The target is a fimbrial protein from Enterobacter quasiroggenkampii.

Target sequence: MASSCEVDTGSEDQKVKIGTFSGKDFPSVGSTSSFKAMNINLSKCYGKLTTVQVKFSGMVDADNPALLAITDTGVDGTLASGVGVELLDNSGKSIAFNSGIPQTLELDEGNNTLSFLLRYKSTRFPVMPGEASAVMYFDLTYQ

Starting nanobody, numbered sequentially along the chain: DVQLQASGGGSVQAGGSLRLSCVASQNLSDFYVLGWYRQVPGSQRERVALIVLDTINYAGSVEGRFTISRDNAKNSIYLQMNNLKPEDSAVYYCRAVNDRLYWGQGTQVTVSS

Co-folded model of the target and the binder:
């Protein structure tokens, strides 16, 4: 394998929880919450690496496969329903899960932060609030 | 429709400083990504500095020399450029992202040795 970085934010899987919401935040299907940043921190990026390709995967929402499904991650309480998690790049474009199409990002020598955006997006009306965690996986390919 | 108006470019000798400004036609709080890119003719635009919500990142080539900032009261984004080098010569563009991606007009920065 070619040169690589260390991933500072843990493994290549990540439990996603953006925050709390009420059903009033989602007056119709396709309504969205406020954004939360999701950063992948890389260190020790040596060996003349110039880019990284990131692919995202996970269980997608049954009603809108562009979104991650809310899943039981072991937290007590009632799961939220009628929302999924949208992932966006820093150009505001939605990133597909399980597509095999990578996001290509620039790398600098040393430390790098790969920044993405998350939000909830409704898939049904009404949205039932509750525990709203999802699991995503990301794979990195260095160049 | 959102308009971004960049200004503050000019000519400077190596080691000098410039401050770029970009005025948005609406509140900066409506955007979740703000930043500066630059382009040399014949090349792709390259990232200089971004603000992603509360996270700031810089290209490695400018880190420590350039500082991005914002003033929400003036709907303005700034790029303070210190210790300028000839390789910093480029057209600089501001960029803002909400549901759509918007670019400002370029402002030329020329650094002579």
């Amino acid at each position: 394998m070619a040169s690589s970085c260390e991933v500072d934010t843990g493994s290549e899987d990540q439990k996603v929880k953006i925050g709390t919401f009420s059903g009033k935040d989602f007056p119709s299907v396709g309504s969205t919450s406020s954004f939360k940043a999701m950063n992948i921190n890389l260190s020790k990026c040596y060996g003349k690496l110039t880019t990284v390709q990131v692919k995202f995967s996970g269980m997608v929402d049954a009603d809108n496969p562009a979104l991650l499904a809310i899943t039981d991650t072991g937290v007590d309480g009632t799961l939220a329903s009628g929302v999924g998690v949208e992932l966006l790049d820093n150009s505001g474009k939605s990133i597909a899960f399980n597509s095999g199409i990578p996001q290509t990002l620039e790398l600098d020598e040393g430390n790098n932060t790969l920044s993405f955006l998350l939000r909830y997006k409704s898939t049904r009306f009404p949205v039932m609030p509750g525990e709203a965690s999802a699991v995503m996986y990301f794979d990195l390919t260095y160049q | 429709d959102v308009q971004l108006q960049a200004s503050g470019g000019g000519s400077v000798q190596a080691g000098g400083s410039l401050r770029l400004s970009c005025v948005a036609s609406q509140n900066l709080s409506d955007f979740y990504v703000l930043g500066w890119y630059r382009q040399v003719p014949g090349s792709q635009r390259e990232r200089v500095a971004l603000i992603v919500l509360d996270t700031i990142n810089y290209a490695g080539s400018v880190e420590g020399r350039f500082t991005i900032s914002r003033d929400n009261a003036k709907n303005s984004i700034y790029l303070q450029m210190n210790n300028l080098k000839p390789e910093d010569s480029a057209v600089y563009y501001c960029r803002a992202v909400n549901d759509r991606l918007y670019w400002g007009q370029g402002t030329q920065v020329t650094v002579s040795s």

All structures and binding outcomes here are computed predictions, and none comes from an experiment.

The first mutant combines V52I and L101V. In the starting nanobody, our initial template, Val52 in CDR2 rests against the target's strand residues Ser115 and Leu117, and Leu101 in CDR3 meets its loop residue Ser91. Predicted affinity stays about level, so neither change is kept. Val101 still reaches Ser91 and binder Asn57 gains a hydrogen bond to the target's Thr113 backbone, but Ile52 only grazes the surface despite its extra carbon.

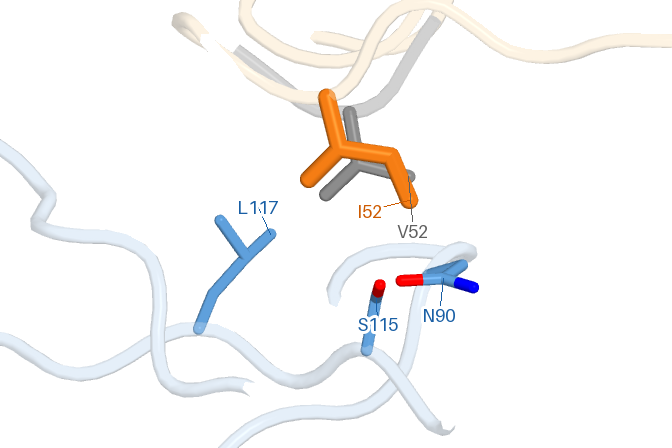
V52I near target Asn90, Ser115 and Leu117, with the old side chain gray, the new one orange and target residues blue. These views use one predicted model apiece and draw its polar contacts as dashes; the text follows the consensus of the predictions, so the two can differ.

Next, V52I is paired with L50Y, replacing a CDR2 leucine that brushes target Asn90. This mutant outperforms the template in silico and takes its place. Ile52 now nestles against target Asn90, Ser115, Phe116 and Leu117, and the Asn57 bond appears again. Tyr50 makes little contact itself, so it may work by helping to seat the isoleucine.

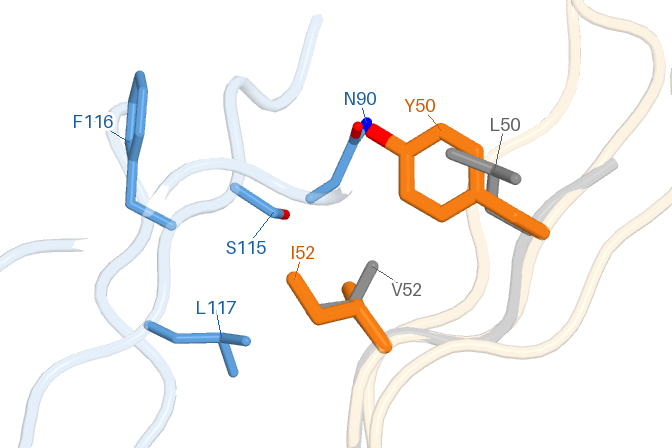
V52I and L50Y beside target Asn90, Ser115, Phe116 and Leu117.

Y50L removes that tyrosine from beside target Asn90 and Ser115, while T55N replaces a CDR2 threonine hydrogen-bonded to target Asn39. Predicted affinity falls sharply. Asn55 fails to keep the bond, and Ile52 loses its packing against Ser115 and Phe116. That fits a supporting role for Tyr50, though either change could be responsible for the drop.

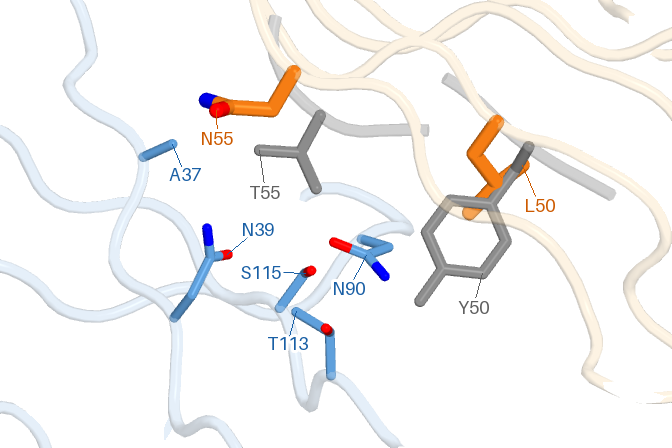
T55N and Y50L with target Ala37, Asn39, Asn90, Thr113 and Ser115.

Y58K and V97L alter a CDR2 tyrosine that skims target Asp108 and a CDR3 valine that sits against target Ser91. The pair is expected to hurt badly. No reliable binding pose emerges, leaving no new contacts to interpret. Leucine may fit poorly against the loop, or the tyrosine ring may help support CDR2.

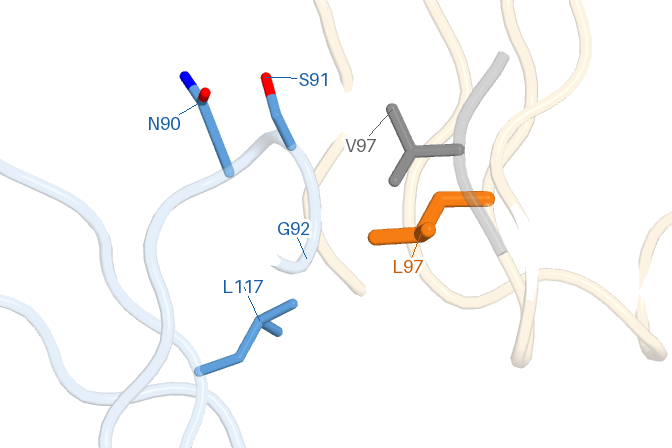
V97L near target Asn90, Ser91, Gly92 and Leu117.

Y32F takes the hydroxyl off a CDR1 tyrosine lying against target Phe35. With it comes R95H, at a CDR3 arginine that hydrogen-bonds to target Ser91 and the Asn90 backbone. In silico, the mutant underperforms by a wide margin and cannot be placed with confidence. Histidine is probably too short to reproduce the arginine's bonds, although the missing hydroxyl may also matter.

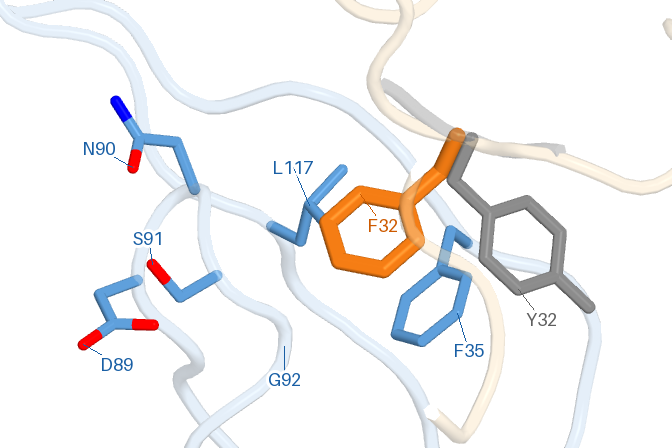
Y32F laid onto the template's pose, with target Phe35, Asn90, Gly92 and Leu117.

Y50H and L101Y put a smaller, more polar ring where Tyr50 brushes target Asn90 and Ser115, and a large ring where Leu101 meets target Ser91. The result is a steep fall in predicted affinity, with no dependable pose. Crowding near Ser91 and weaker support for Ile52 are both plausible causes.

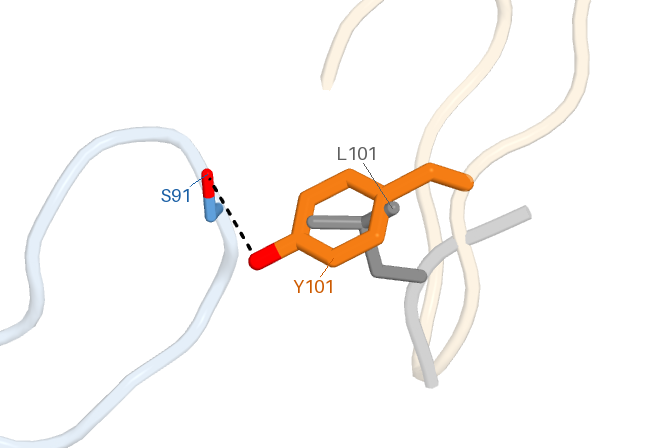
L101Y next to target Ser91.

The same two positions, with the same target neighbours, now receive Y50E and L101M. This combination is also expected to hurt a great deal. Glu50 and Met101 make only glancing contact, Ile52 loses Phe116, and binder Asn57 switches its bond from the target's Thr113 backbone to Ser115. Looser packing at both sites may explain the loss.

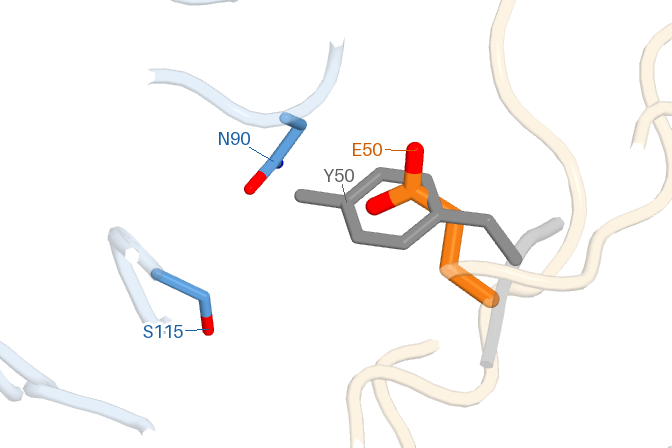
Y50E beside target Asn90 and Ser115.

N57G and R95S shorten two hydrogen-bonding residues: Asn57 in CDR2, which reaches the target's Thr113 backbone, and Arg95, which holds its Asn90 and Ser91. Predicted affinity drops far below the template's, and the pose is uncertain. Serine is unlikely to span the distance arginine covers, and glycine may make CDR2 more flexible.

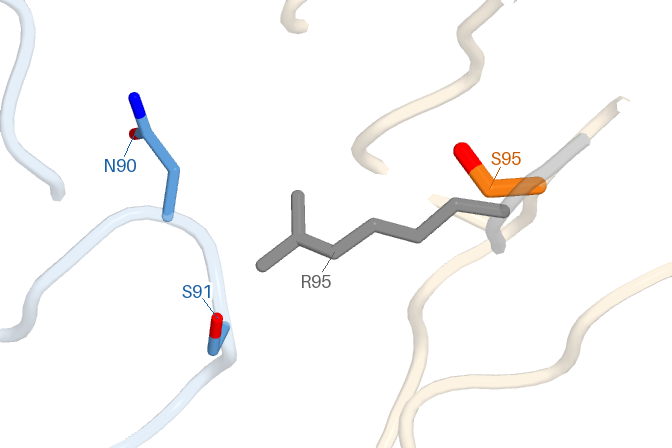
R95S with target Asn90 and Ser91.

L28I changes a CDR1 residue with no lasting target contact, and L101V again trims the leucine against target Ser91. Predicted affinity rises, and both changes enter the template. Val101 keeps the Ser91 contact, Ile28 still has no steady partner, and Ile52 loses its packing against target Phe116. These contacts do not explain the gain.

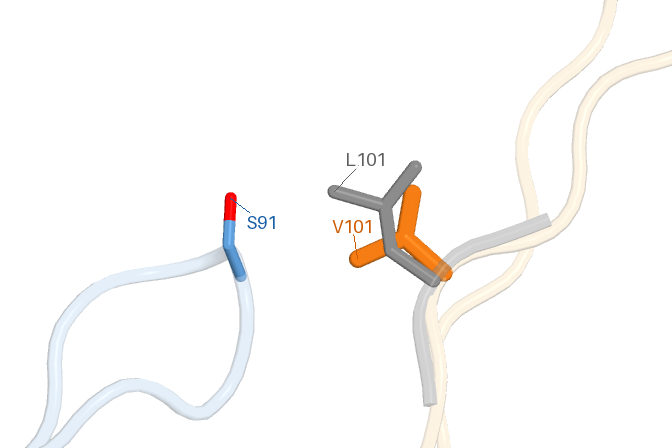
L101V next to target Ser91.

L34V in CDR1 and R100G in CDR3 both replace residues that make no consistent contact with the target. Together they are expected to help, so this mutant becomes the template. Neither new residue engages the target either. An indirect effect on the shape of the binding loops is possible, but the contacts offer no evidence for it.

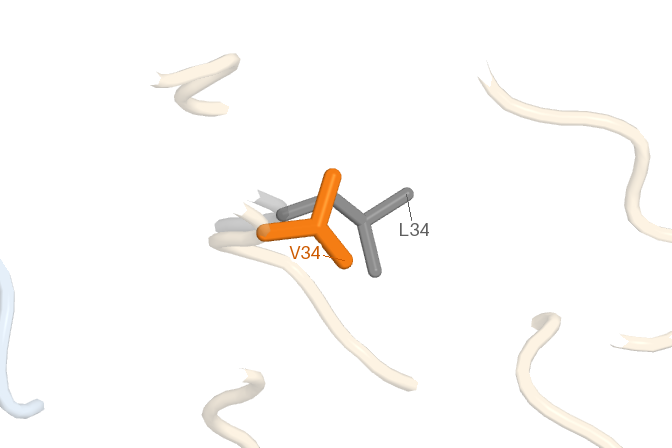
L34V, with no target residue close enough to be drawn.

L53Y enlarges a CDR2 leucine lying across target Phe35, Lys36, Ala37 and Leu117, while Y58R replaces the tyrosine at the edge of target Asp108. The mutant underperforms in silico. Tyr53 keeps Phe35 and Lys36 but loses Ala37 and Leu117, and Arg58 forms no salt bridge with Asp108. New hydrogen bonds from binder Tyr50 to Asn90 and binder Asn57 to Ser115 apparently do not compensate. A flat ring may suit this patch less well than branched leucine.

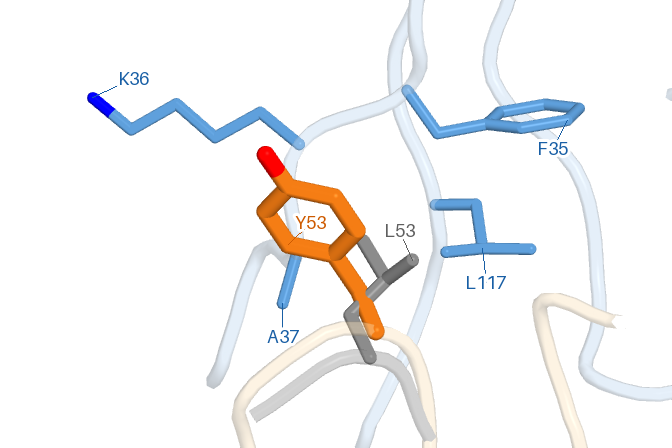
L53Y among target Phe35, Lys36, Ala37 and Leu117.

Y50E returns, this time with I52L. In the template, Tyr50 lightly touches target Asn90 and Ser115, and Ile52 presses against both of those and Leu117. Predicted affinity is essentially unchanged, and the template stays. Glu50 hydrogen-bonds to Asn90, Leu52 adds target Ala37, and binder Asn57 bonds to Ser115, but the binder's framework Arg47 loses its salt bridges to target Glu106 and Asp108. The gains and losses may cancel. Evidently, position 50 can do without tyrosine in some settings.

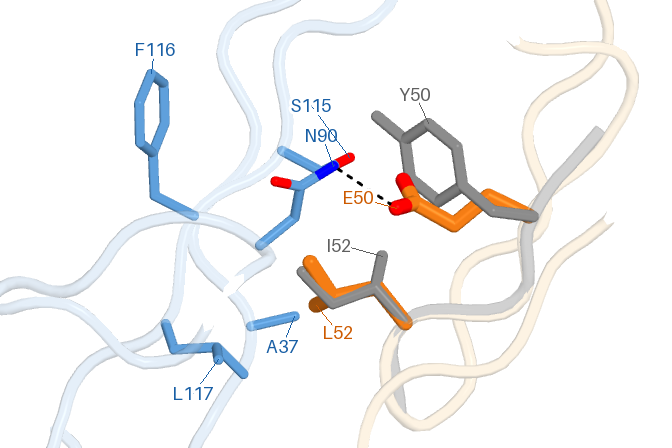
I52L and Y50E with target Ala37, Asn90, Ser115, Phe116 and Leu117.

Y32W expands the ring that now contacts target Phe35, Gly92 and Leu117, and I52T puts a smaller, polar residue where isoleucine meets Asn90, Ser115 and Leu117. A large loss of predicted affinity follows, without a trustworthy pose. Tryptophan may be too bulky, and threonine may cover the hydrophobic Leu117 poorly.

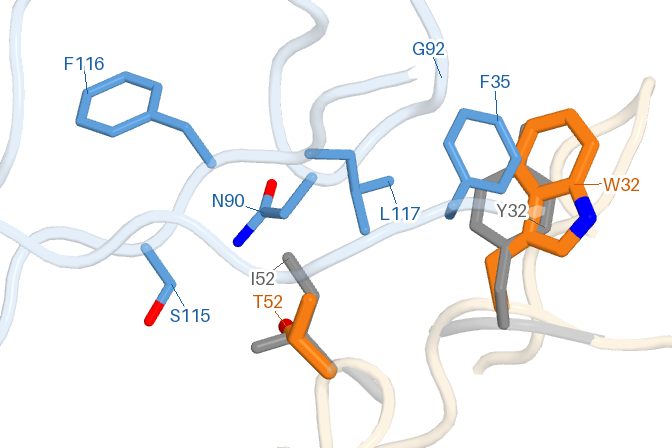
I52T and Y32W near target Phe35, Asn90, Gly92, Ser115 and Leu117.

Y50G removes the side chain bordering target Asn90 and Ser115, while L53Y again replaces the leucine spanning Phe35, Lys36, Ala37 and Leu117. This mutant underperforms severely in silico and finds no convincing binding position. The earlier L53Y mutant loses less, which suggests that glycine at 50 adds a cost, though the two also differ at position 58.

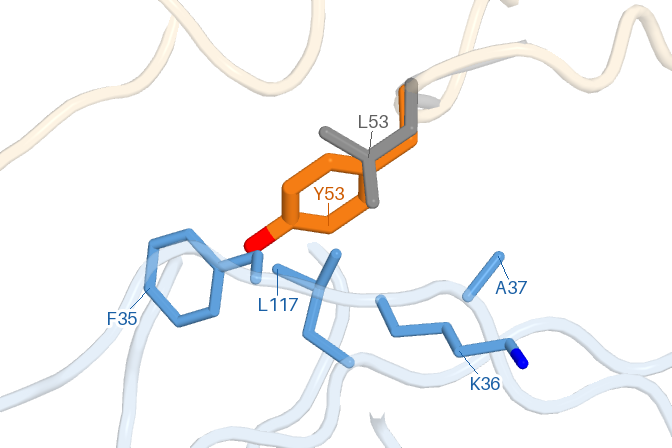
L53Y laid onto the template's pose, with target Phe35, Lys36, Ala37 and Leu117.

Y32E swaps the ring against target Phe35, Gly92 and Leu117 for an acid, and R95K changes the arginine bonded to Asn90 and Ser91 while keeping its charge. The changes are expected to hurt substantially. Glu32 retains only Phe35, and Lys95 bonds to Ser91 but misses the Asn90 backbone. Glutamate likely lacks the necessary nonpolar surface, and lysine's single amine may be a poor substitute for arginine's broad array of hydrogen-bond donors.

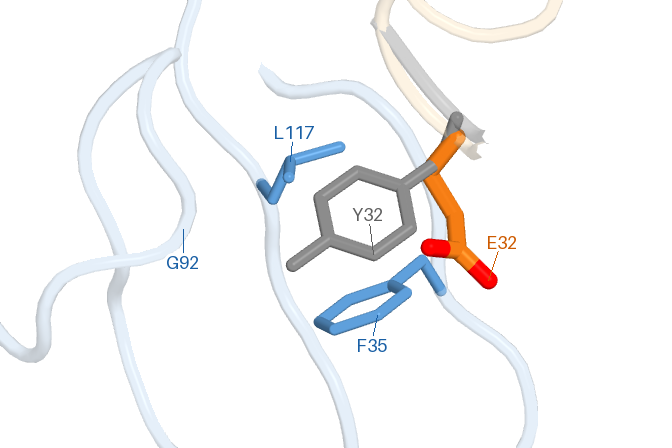
Y32E beside target Phe35, Gly92 and Leu117.

I52Q introduces an amide where isoleucine contacts target Asn90, Ser115 and Leu117, and Y58P replaces the tyrosine grazing Asp108. Predicted affinity falls heavily, and the complex cannot be modelled reliably. Burying a polar group could be costly, and proline could distort the CDR2 backbone.

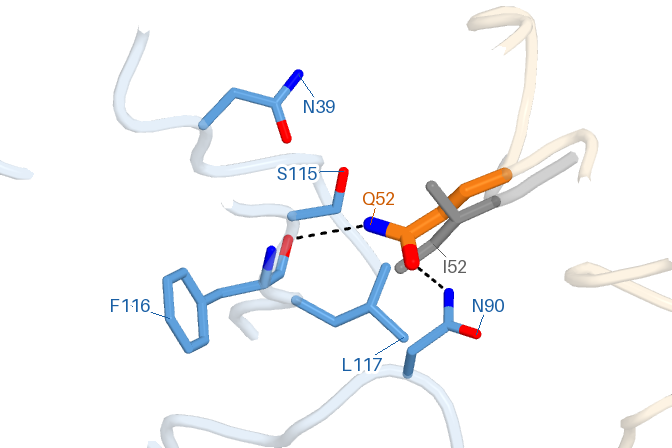
I52Q with target Asn39, Asn90, Ser115, Phe116 and Leu117.

The best design overall carries L28I, L34V, L50Y, V52I, R100G and L101V. It far outperforms the starting nanobody in silico, and its interface is predicted with confidence.

Final sequence: DVQLQASGGGSVQAGGSLRLSCVASQNISDFYVVGWYRQVPGSQRERVAYIILDTINYAGSVEGRFTISRDNAKNSIYLQMNNLKPEDSAVYYCRAVNDGVYWGQGTQVTVSS

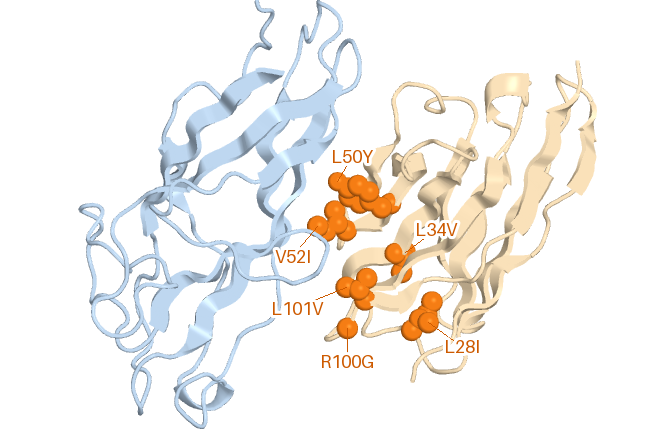
The final complex, with the target pale blue, the binder pale orange and side chains that differ from the start as orange spheres.

For this target, the predictions favor nonpolar coverage of the surface around Phe35, Ala37 and Leu117. The binder supplies it with an aromatic Tyr32 and branched aliphatic residues at 52 and 53. Ile52 does well alongside Tyr50, and Leu52 with Glu50 does about equally well. At the target's Asn90 and Ser91, the favored arrangement is Arg95 for hydrogen bonding, with compact valines at 33, 97 and 101 for packing. Further polar contacts complete the modelled interface: binder Thr55 bonds to Asn39, Asn57 to the Thr113 backbone and the Gly60 backbone to Asp108, while Arg47 pairs with the acidic Glu106 and Asp108.

The predictions disfavor mutants with polar residues at 52, tyrosine at 53, larger side chains at 97 or 101, or replacements for Tyr32, Thr55, Asn57, Tyr58 or Arg95, even conservative ones. Since the changes come in pairs, treat these as cautions about each position, with the individual effects unresolved. The favored designs preserve the main contacts and adjust the residues around them, including some that make no steady contact with the target.